# Side-chain changes in a minibinder against the WH1 domain of human protein enabled homolog

The target was the WH1 domain of human protein enabled homolog.

Target sequence: MSEQSICQARAAVMVYDDANKKWVPAGGSTGFSRVHIYHHTGNNTFRVVGRKIQDHQVVINCAIPKGLKYNQATQTFHQWRDARQVYGLNFGSKEDANVFASAMMHALEVL

Starting minibinder sequence: SEEEEEEERELNKAFVYFMLQKLQMKFPELADKFAPLEKAKNVREARKVLKDVMREIKRRPRLRKRFARLYGDSEEVIDKFLAKLEEMEKEEEQ

Predicted starting complex, target first:
């Protein structure tokens, strides 16, 4: 049993730095990433994994728990949080944002 | 629940600062409208700065069009955004 990607989209992956009231690039450097939602079919779990297009650095790898509040704050910026931080995806296009949001909503429905 | 309300408050706060950060970069000619942000002590005060910036963008035709190209399909997106900010304010008062 392996993980399968159920979508991919391009976005700048950001995390919120509350101490400085700023969004900063995840992984420490600016740039677009290819972001997937992977489905582990064996145990029906999902995670968000993003890799910088330029150098393939993994800049996000987080689980999607049941009941996640996924906030489509603008047409091209979506956000959510876990216990430790707030994540943001600043998509390169509305089309990428819609593709990702549709897959996220599907994962949340079937979890 | 209190956990769901806190989660929503934290997401709303982060979004307010996202928009302030992005609008400062995209609308440098409005620097004087952003100046009060230096003295904002909390998200309520930061949200007021954001609302004032959005009202100024709405007032000026070239800025409205720039905002619409960045964040929506039409200039109506500004009104929708202002309405969202008002909704956040009401939810925090409850």
């Amino acid at each position: 049993m392996s993980e399968q990607s159920i979508c991919q989209a391009r976005a700048a992956v950001m995390v919120y730095d509350d101490a400085n009231k700023k969004w900063v690039p995840a992984g420490g450097s600016t740039g677009f990433s290819r972001v997937h939602i992977y489905h582990h079919t064996g145990n029906n779990t999902f995670r968000v994994v993003g890799r910088k297009i330029q150098d393939h650095q993994v800049v996000i790898n987080c689980a999607i728990p049941k009941g996640l509040k996924y906030n489509q704050a603008t047409q091209t910026f979506h956000q959510w949080r876990d216990a430790r931080q707030v994540y943001g995806l600043n998509f390169g296009s509305k089309e990428d944002a819609n593709v990702f949001a549709s897959a996220m909503m599907h994962a949340l429905e079937v979890l | 629940s209190e956990e769901e309300e806190e989660e929503e408050r934290e997401l709303n706060k982060a979004f307010v600062y996202f928009m302030l950060q992005k609008l400062q970069m995209k609308f440098p000619e409005l620097a004087d409208k952003f100046a009060p942000l230096e003295k904002a002590k909390n998200v309520r005060e930061a949200r007021k700065v954001l609302k004032d910036v959005m009202r100024e963008i709405k007032r000026r035709p070239r800025l409205r069009k720039r905002f619409a190209r960045l964040y929506g399909d039409s200039e109506e997106v500004i009104d929708k955004f202002l309405a969202k900010l008002e909704e956040m304010e009401k939810e925090e008062e409850q």

All structures and effects were computed rather than measured, with each outcome drawn from a comparison of predicted interfaces.

## 1. D73Y + K84W

D73Y + K84W ranked far lower than the starting design, which was retained. Binder loop residue D73 had formed a salt bridge with target K94, and K84, in binder helix 5, had hydrogen-bonded to the backbone of target A73. With aromatic rings replacing both charges, the binder could not be placed reliably, and either change may have been responsible.

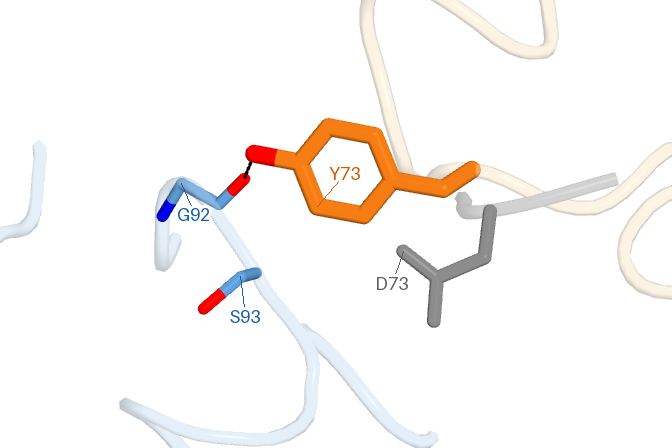
D73Y near target G92 and S93, with the old binder laid onto the new pose, the old side chain gray, the new one orange and target residues blue. The close-ups each come from a single predicted structure, whose polar contacts are dashed; a bond that most other predictions lack is treated as absent in the text.

## 2. K13E + M25A + F81L

K13E + M25A + F81L was predicted to bind better and became the best design so far. In binder helix 1, K13 had paired with target D18 while lying near the like charge of target K21. E13 reversed this arrangement, pairing with K21 while lying near D18, and added a hydrogen bond to target Y16. Binder positions 25 (helix 1) and 81 (helix 5) made no lasting target contact before or after. Because the changes came together, none could be credited alone.

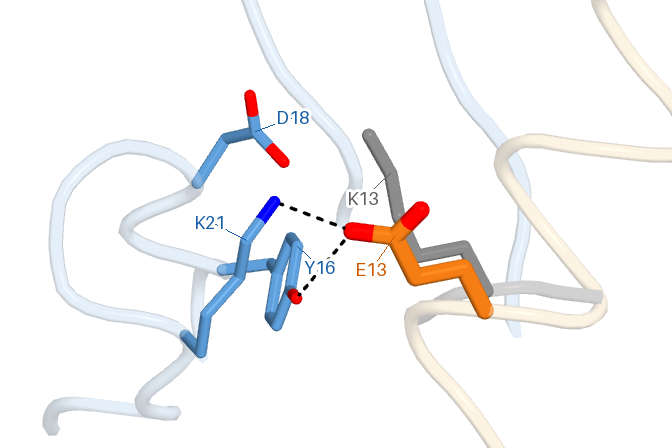
K13E beside target Y16, D18 and K21.

## 3. N42D + R69K + L81I

Predicted binding was essentially unchanged by N42D + R69K + L81I, and the variant was set aside. These binder positions, in a loop, helix 4 and helix 5 respectively, did not engage the target consistently in either design, which probably explained why such conservative changes were tolerated.

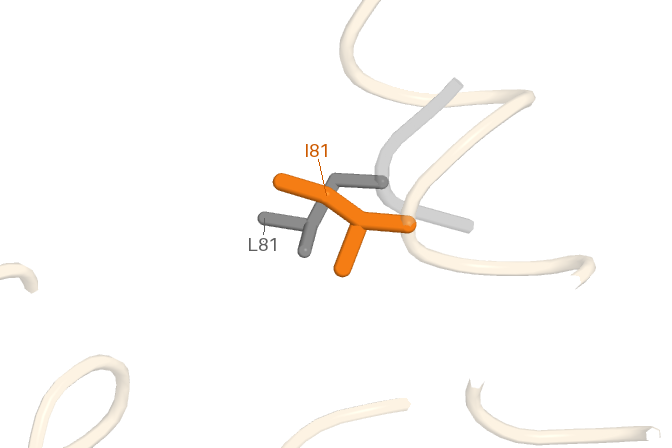
L81I, with no target residue near enough to be drawn.

## 4. L81F

The reversion L81F ranked about level with the best design so far, so L81 stayed. Unlike leucine, the larger ring reached target T74. Binder Y71 also met T74, and the backbone of binder G72 hydrogen-bonded to target K94, but these additions brought no evident advantage.

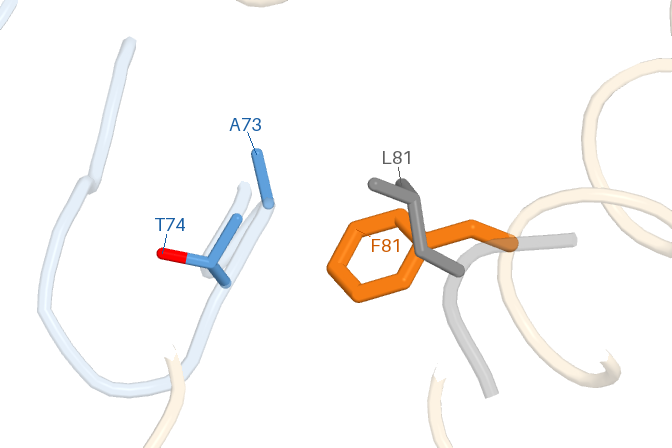
L81F beside target A73 and T74.

## 5. E13D + F15H

E13D + F15H was predicted to diminish binding sharply and was discarded. In binder helix 1, E13 had interacted with target Y16 and K21, while F15 had rested against target A73, T74 and F77. The variant had no dependable binding geometry. Aspartate has a shorter reach than glutamate and histidine is more polar than phenylalanine, and either difference could have mattered.

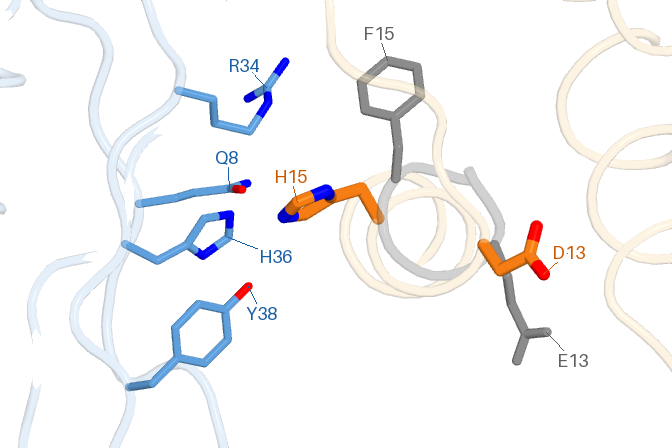
F15H and E13D with target Q8, R34, H36 and Y38, the old binder superimposed on the new pose.

## 6. V49I + E75I

With V49I + E75I, predicted binding stayed much the same, and neither change was kept. Binder positions 49 (helix 3) and 75 (helix 5) lacked persistent target contacts with either side chain. Elsewhere, binder E10 met target R81 and V86, and binder K84 hydrogen-bonded to the backbone of target A73, without apparent benefit.

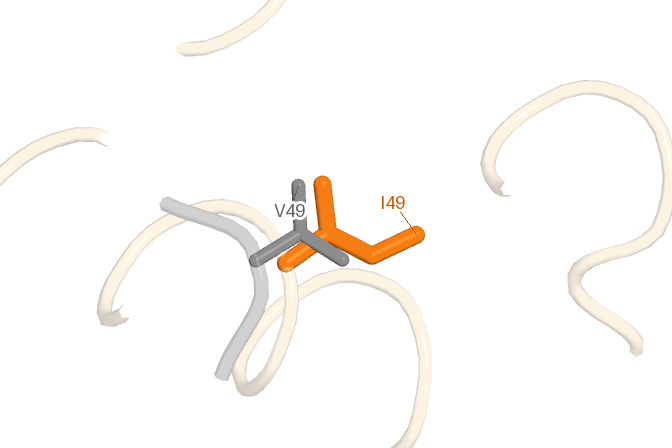
V49I, with no target residue close enough to appear.

## 7. L11R

L11R made predicted binding far weaker and was rejected. L11, in binder helix 1, had nestled among target K69, Q79, W80 and R81, with a backbone hydrogen bond to Q79. The arginine variant could not be positioned with confidence. A positive charge was probably ill suited to a site flanked by two basic residues, whose aliphatic stems can accommodate leucine.

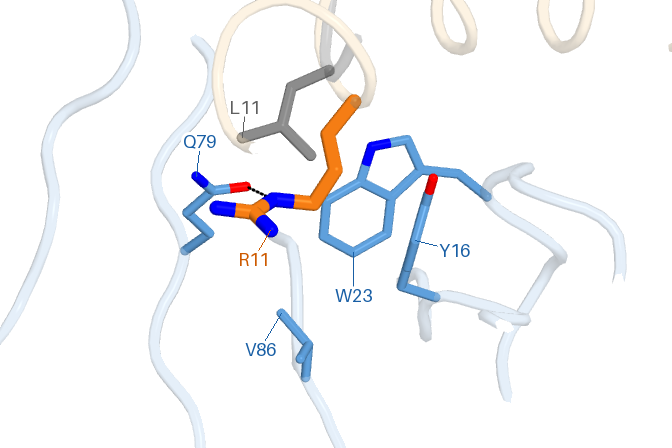
L11R with target Y16, W23, Q79 and V86, the old binder overlaid on the new pose.

## 8. F18L

F18L was predicted to bind much worse, so F18 remained. This ring in binder helix 1 had touched target W23, F77 and N90, whereas leucine reached only the two aromatics. Binder L11, E13 and F15 also lost their respective contacts with target K69, Y16 and T74, although binder E4 met target K69 and binder E10 met target R81. Hydrophobicity alone seemed insufficient here, perhaps because a flat ring fits better against aromatic neighbors.

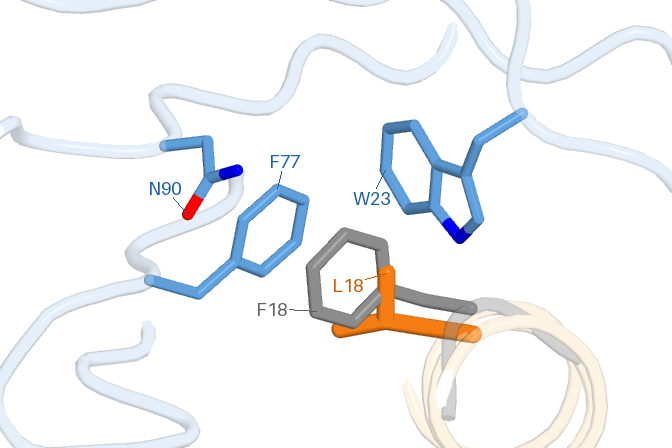
F18L against target W23, F77 and N90.

## 9. L11H

Predicted binding was greatly reduced by L11H, which was not adopted. Histidine kept the contacts with target K69 and Q79, including the backbone hydrogen bond, but lost those with target W80 and R81. Gains elsewhere, including a salt bridge from binder E7 to target R81, did not compensate. Together with L11R, this suggested a need for a nonpolar side chain.

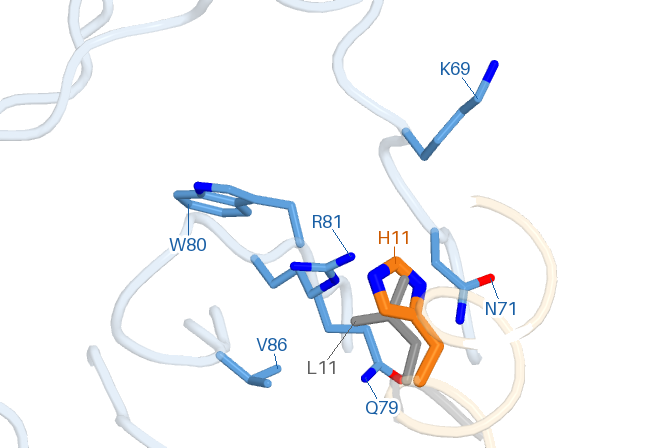
L11H among target K69, Q79, W80 and R81.

## 10. E7I + E91I

E7I + E91I ranked slightly higher and became the best design so far. In binder helix 1, E7 had leaned against target R81, and isoleucine touched both R81 and target K69, plausibly along their hydrocarbon stems. Binder position 91, in helix 5, had no stable target contact in either form, while binder K84 regained its hydrogen bond to the backbone of target A73. Position 7 offered the more direct explanation, but its contribution was not isolated.

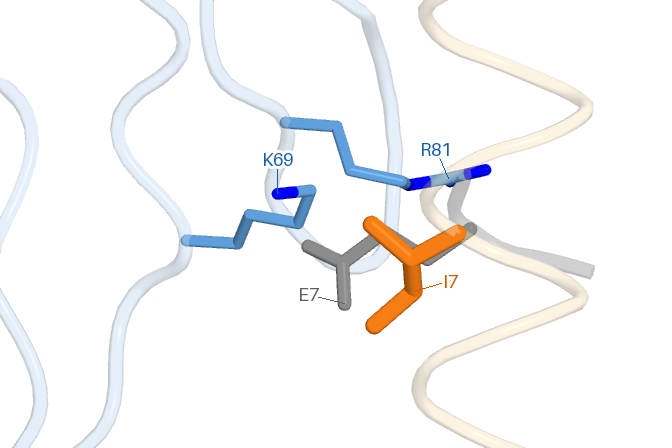
E7I beside target K69 and R81.

## 11. I7Y + F18I + Q21F

I7Y + F18I + Q21F ranked far lower and was dropped. All three lay in binder helix 1, where I7 had contacted target K69 and R81, F18 had occupied the aromatic site, and Q21 had lain against target W23 and hydrogen-bonded to its backbone. No trustworthy arrangement emerged for the variant. Losing the F18 ring may have sufficed, although phenylalanine at position 21 also lacks glutamine's hydrogen-bonding amide.

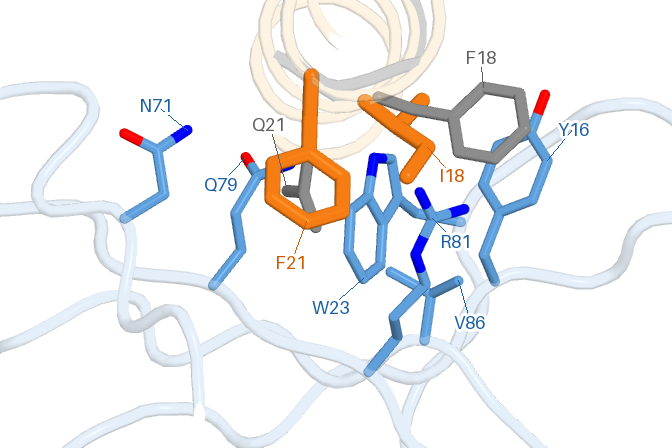
F18I and Q21F with target Y16, W23, N71, Q79, R81 and V86, the old binder laid onto the new pose.

## 12. E8Q + F18I

Predicted binding was much weaker with E8Q + F18I, and the pair was not carried forward. Position 8, in binder helix 1, touched target K69 with either side chain. Binder I18, like L18 earlier, retained target W23 and F77 but lost N90. Binder K22 now reached F77 and N90, while binder I7 lost its contacts and L11 its backbone hydrogen bond. This again pointed to the missing ring, though removing a negative charge beside target K69 may have contributed.

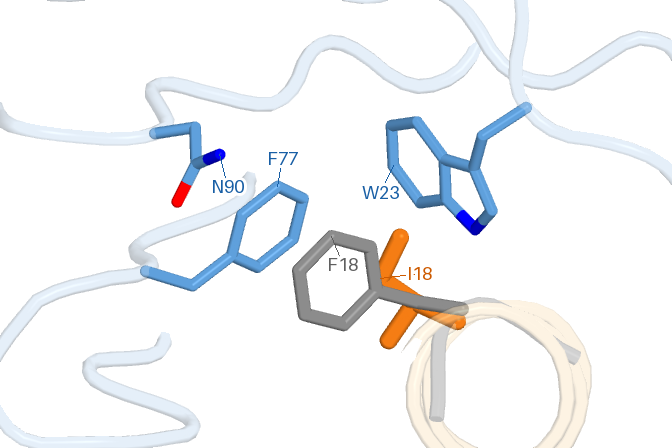
F18I against target W23, F77 and N90.

## 13. E13D + A14L + Q21W

E13D + A14L + Q21W was predicted to bind far worse and was rejected. In binder helix 1, E13 had paired with target K21, A14 had sat against target Y16 and W23, and both A14 and Q21 had hydrogen-bonded to W23. The variant's placement was uncertain. Bulkier side chains may have crowded W23, but the three effects could not be separated.

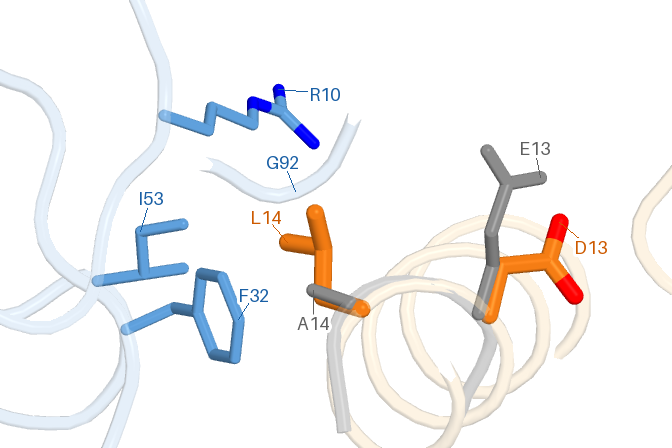
A14L and E13D with target R10, F32, I53 and G92, the old binder superimposed on the new pose.

## 14. E13K

The reversion E13K was predicted to boost binding slightly and was kept. Lysine exchanged the salt bridge to target K21 for one to target D18, and binder Y71 gained contact with target T74. Either charge at position 13 faced one attractive and one repulsive neighbor, so the contacts did not clearly explain the preference. The result cast doubt on K13E as the source of the gain in variant 2.

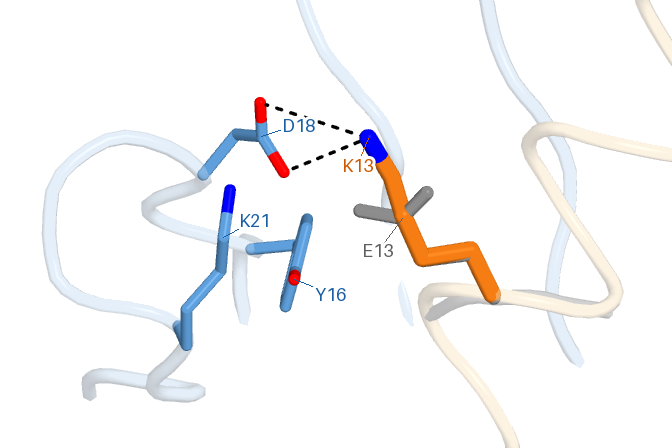
E13K beside target Y16, D18 and K21.

## The resulting design and the target's preferences

Variant 14 was the best design overall: SEEEEEIERELNKAFVYFMLQKLQAKFPELADKFAPLEKAKNVREARKVLKDVMREIKRRPRLRKRFARLYGDSEEVIDKLLAKLEEMEKIEEQ

It differed from the start by E7I + M25A + F81L + E91I, ranked far higher than the starting design, and had a confidently predicted interface.

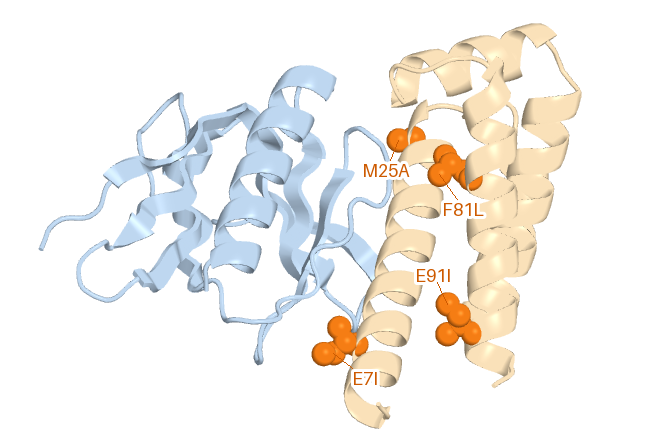
The final complex, with the target pale blue, the binder pale orange and side chains that differ from the start as orange spheres.

The predictions favored an interface carried by binder helix 1. Single changes gave the clearest evidence for nonpolar L11 against target K69, Q79 and W80, and for aromatic F18 against target W23, F77 and N90. Combined changes gave more tentative support to a small A14 and a hydrogen-bonding Q21 beside target W23, a hydrophobic F15 against target A73, T74 and F77, and an aliphatic I7 by target K69 and R81. Binder position 13 accepted either charge, with lysine slightly ahead.

The predictions argued against basic or polar residues at binder position 11 and aliphatic replacements for F18. Less certainly, they also disfavored added bulk at positions 14 and 21 and the paired aromatic replacement of D73 and K84.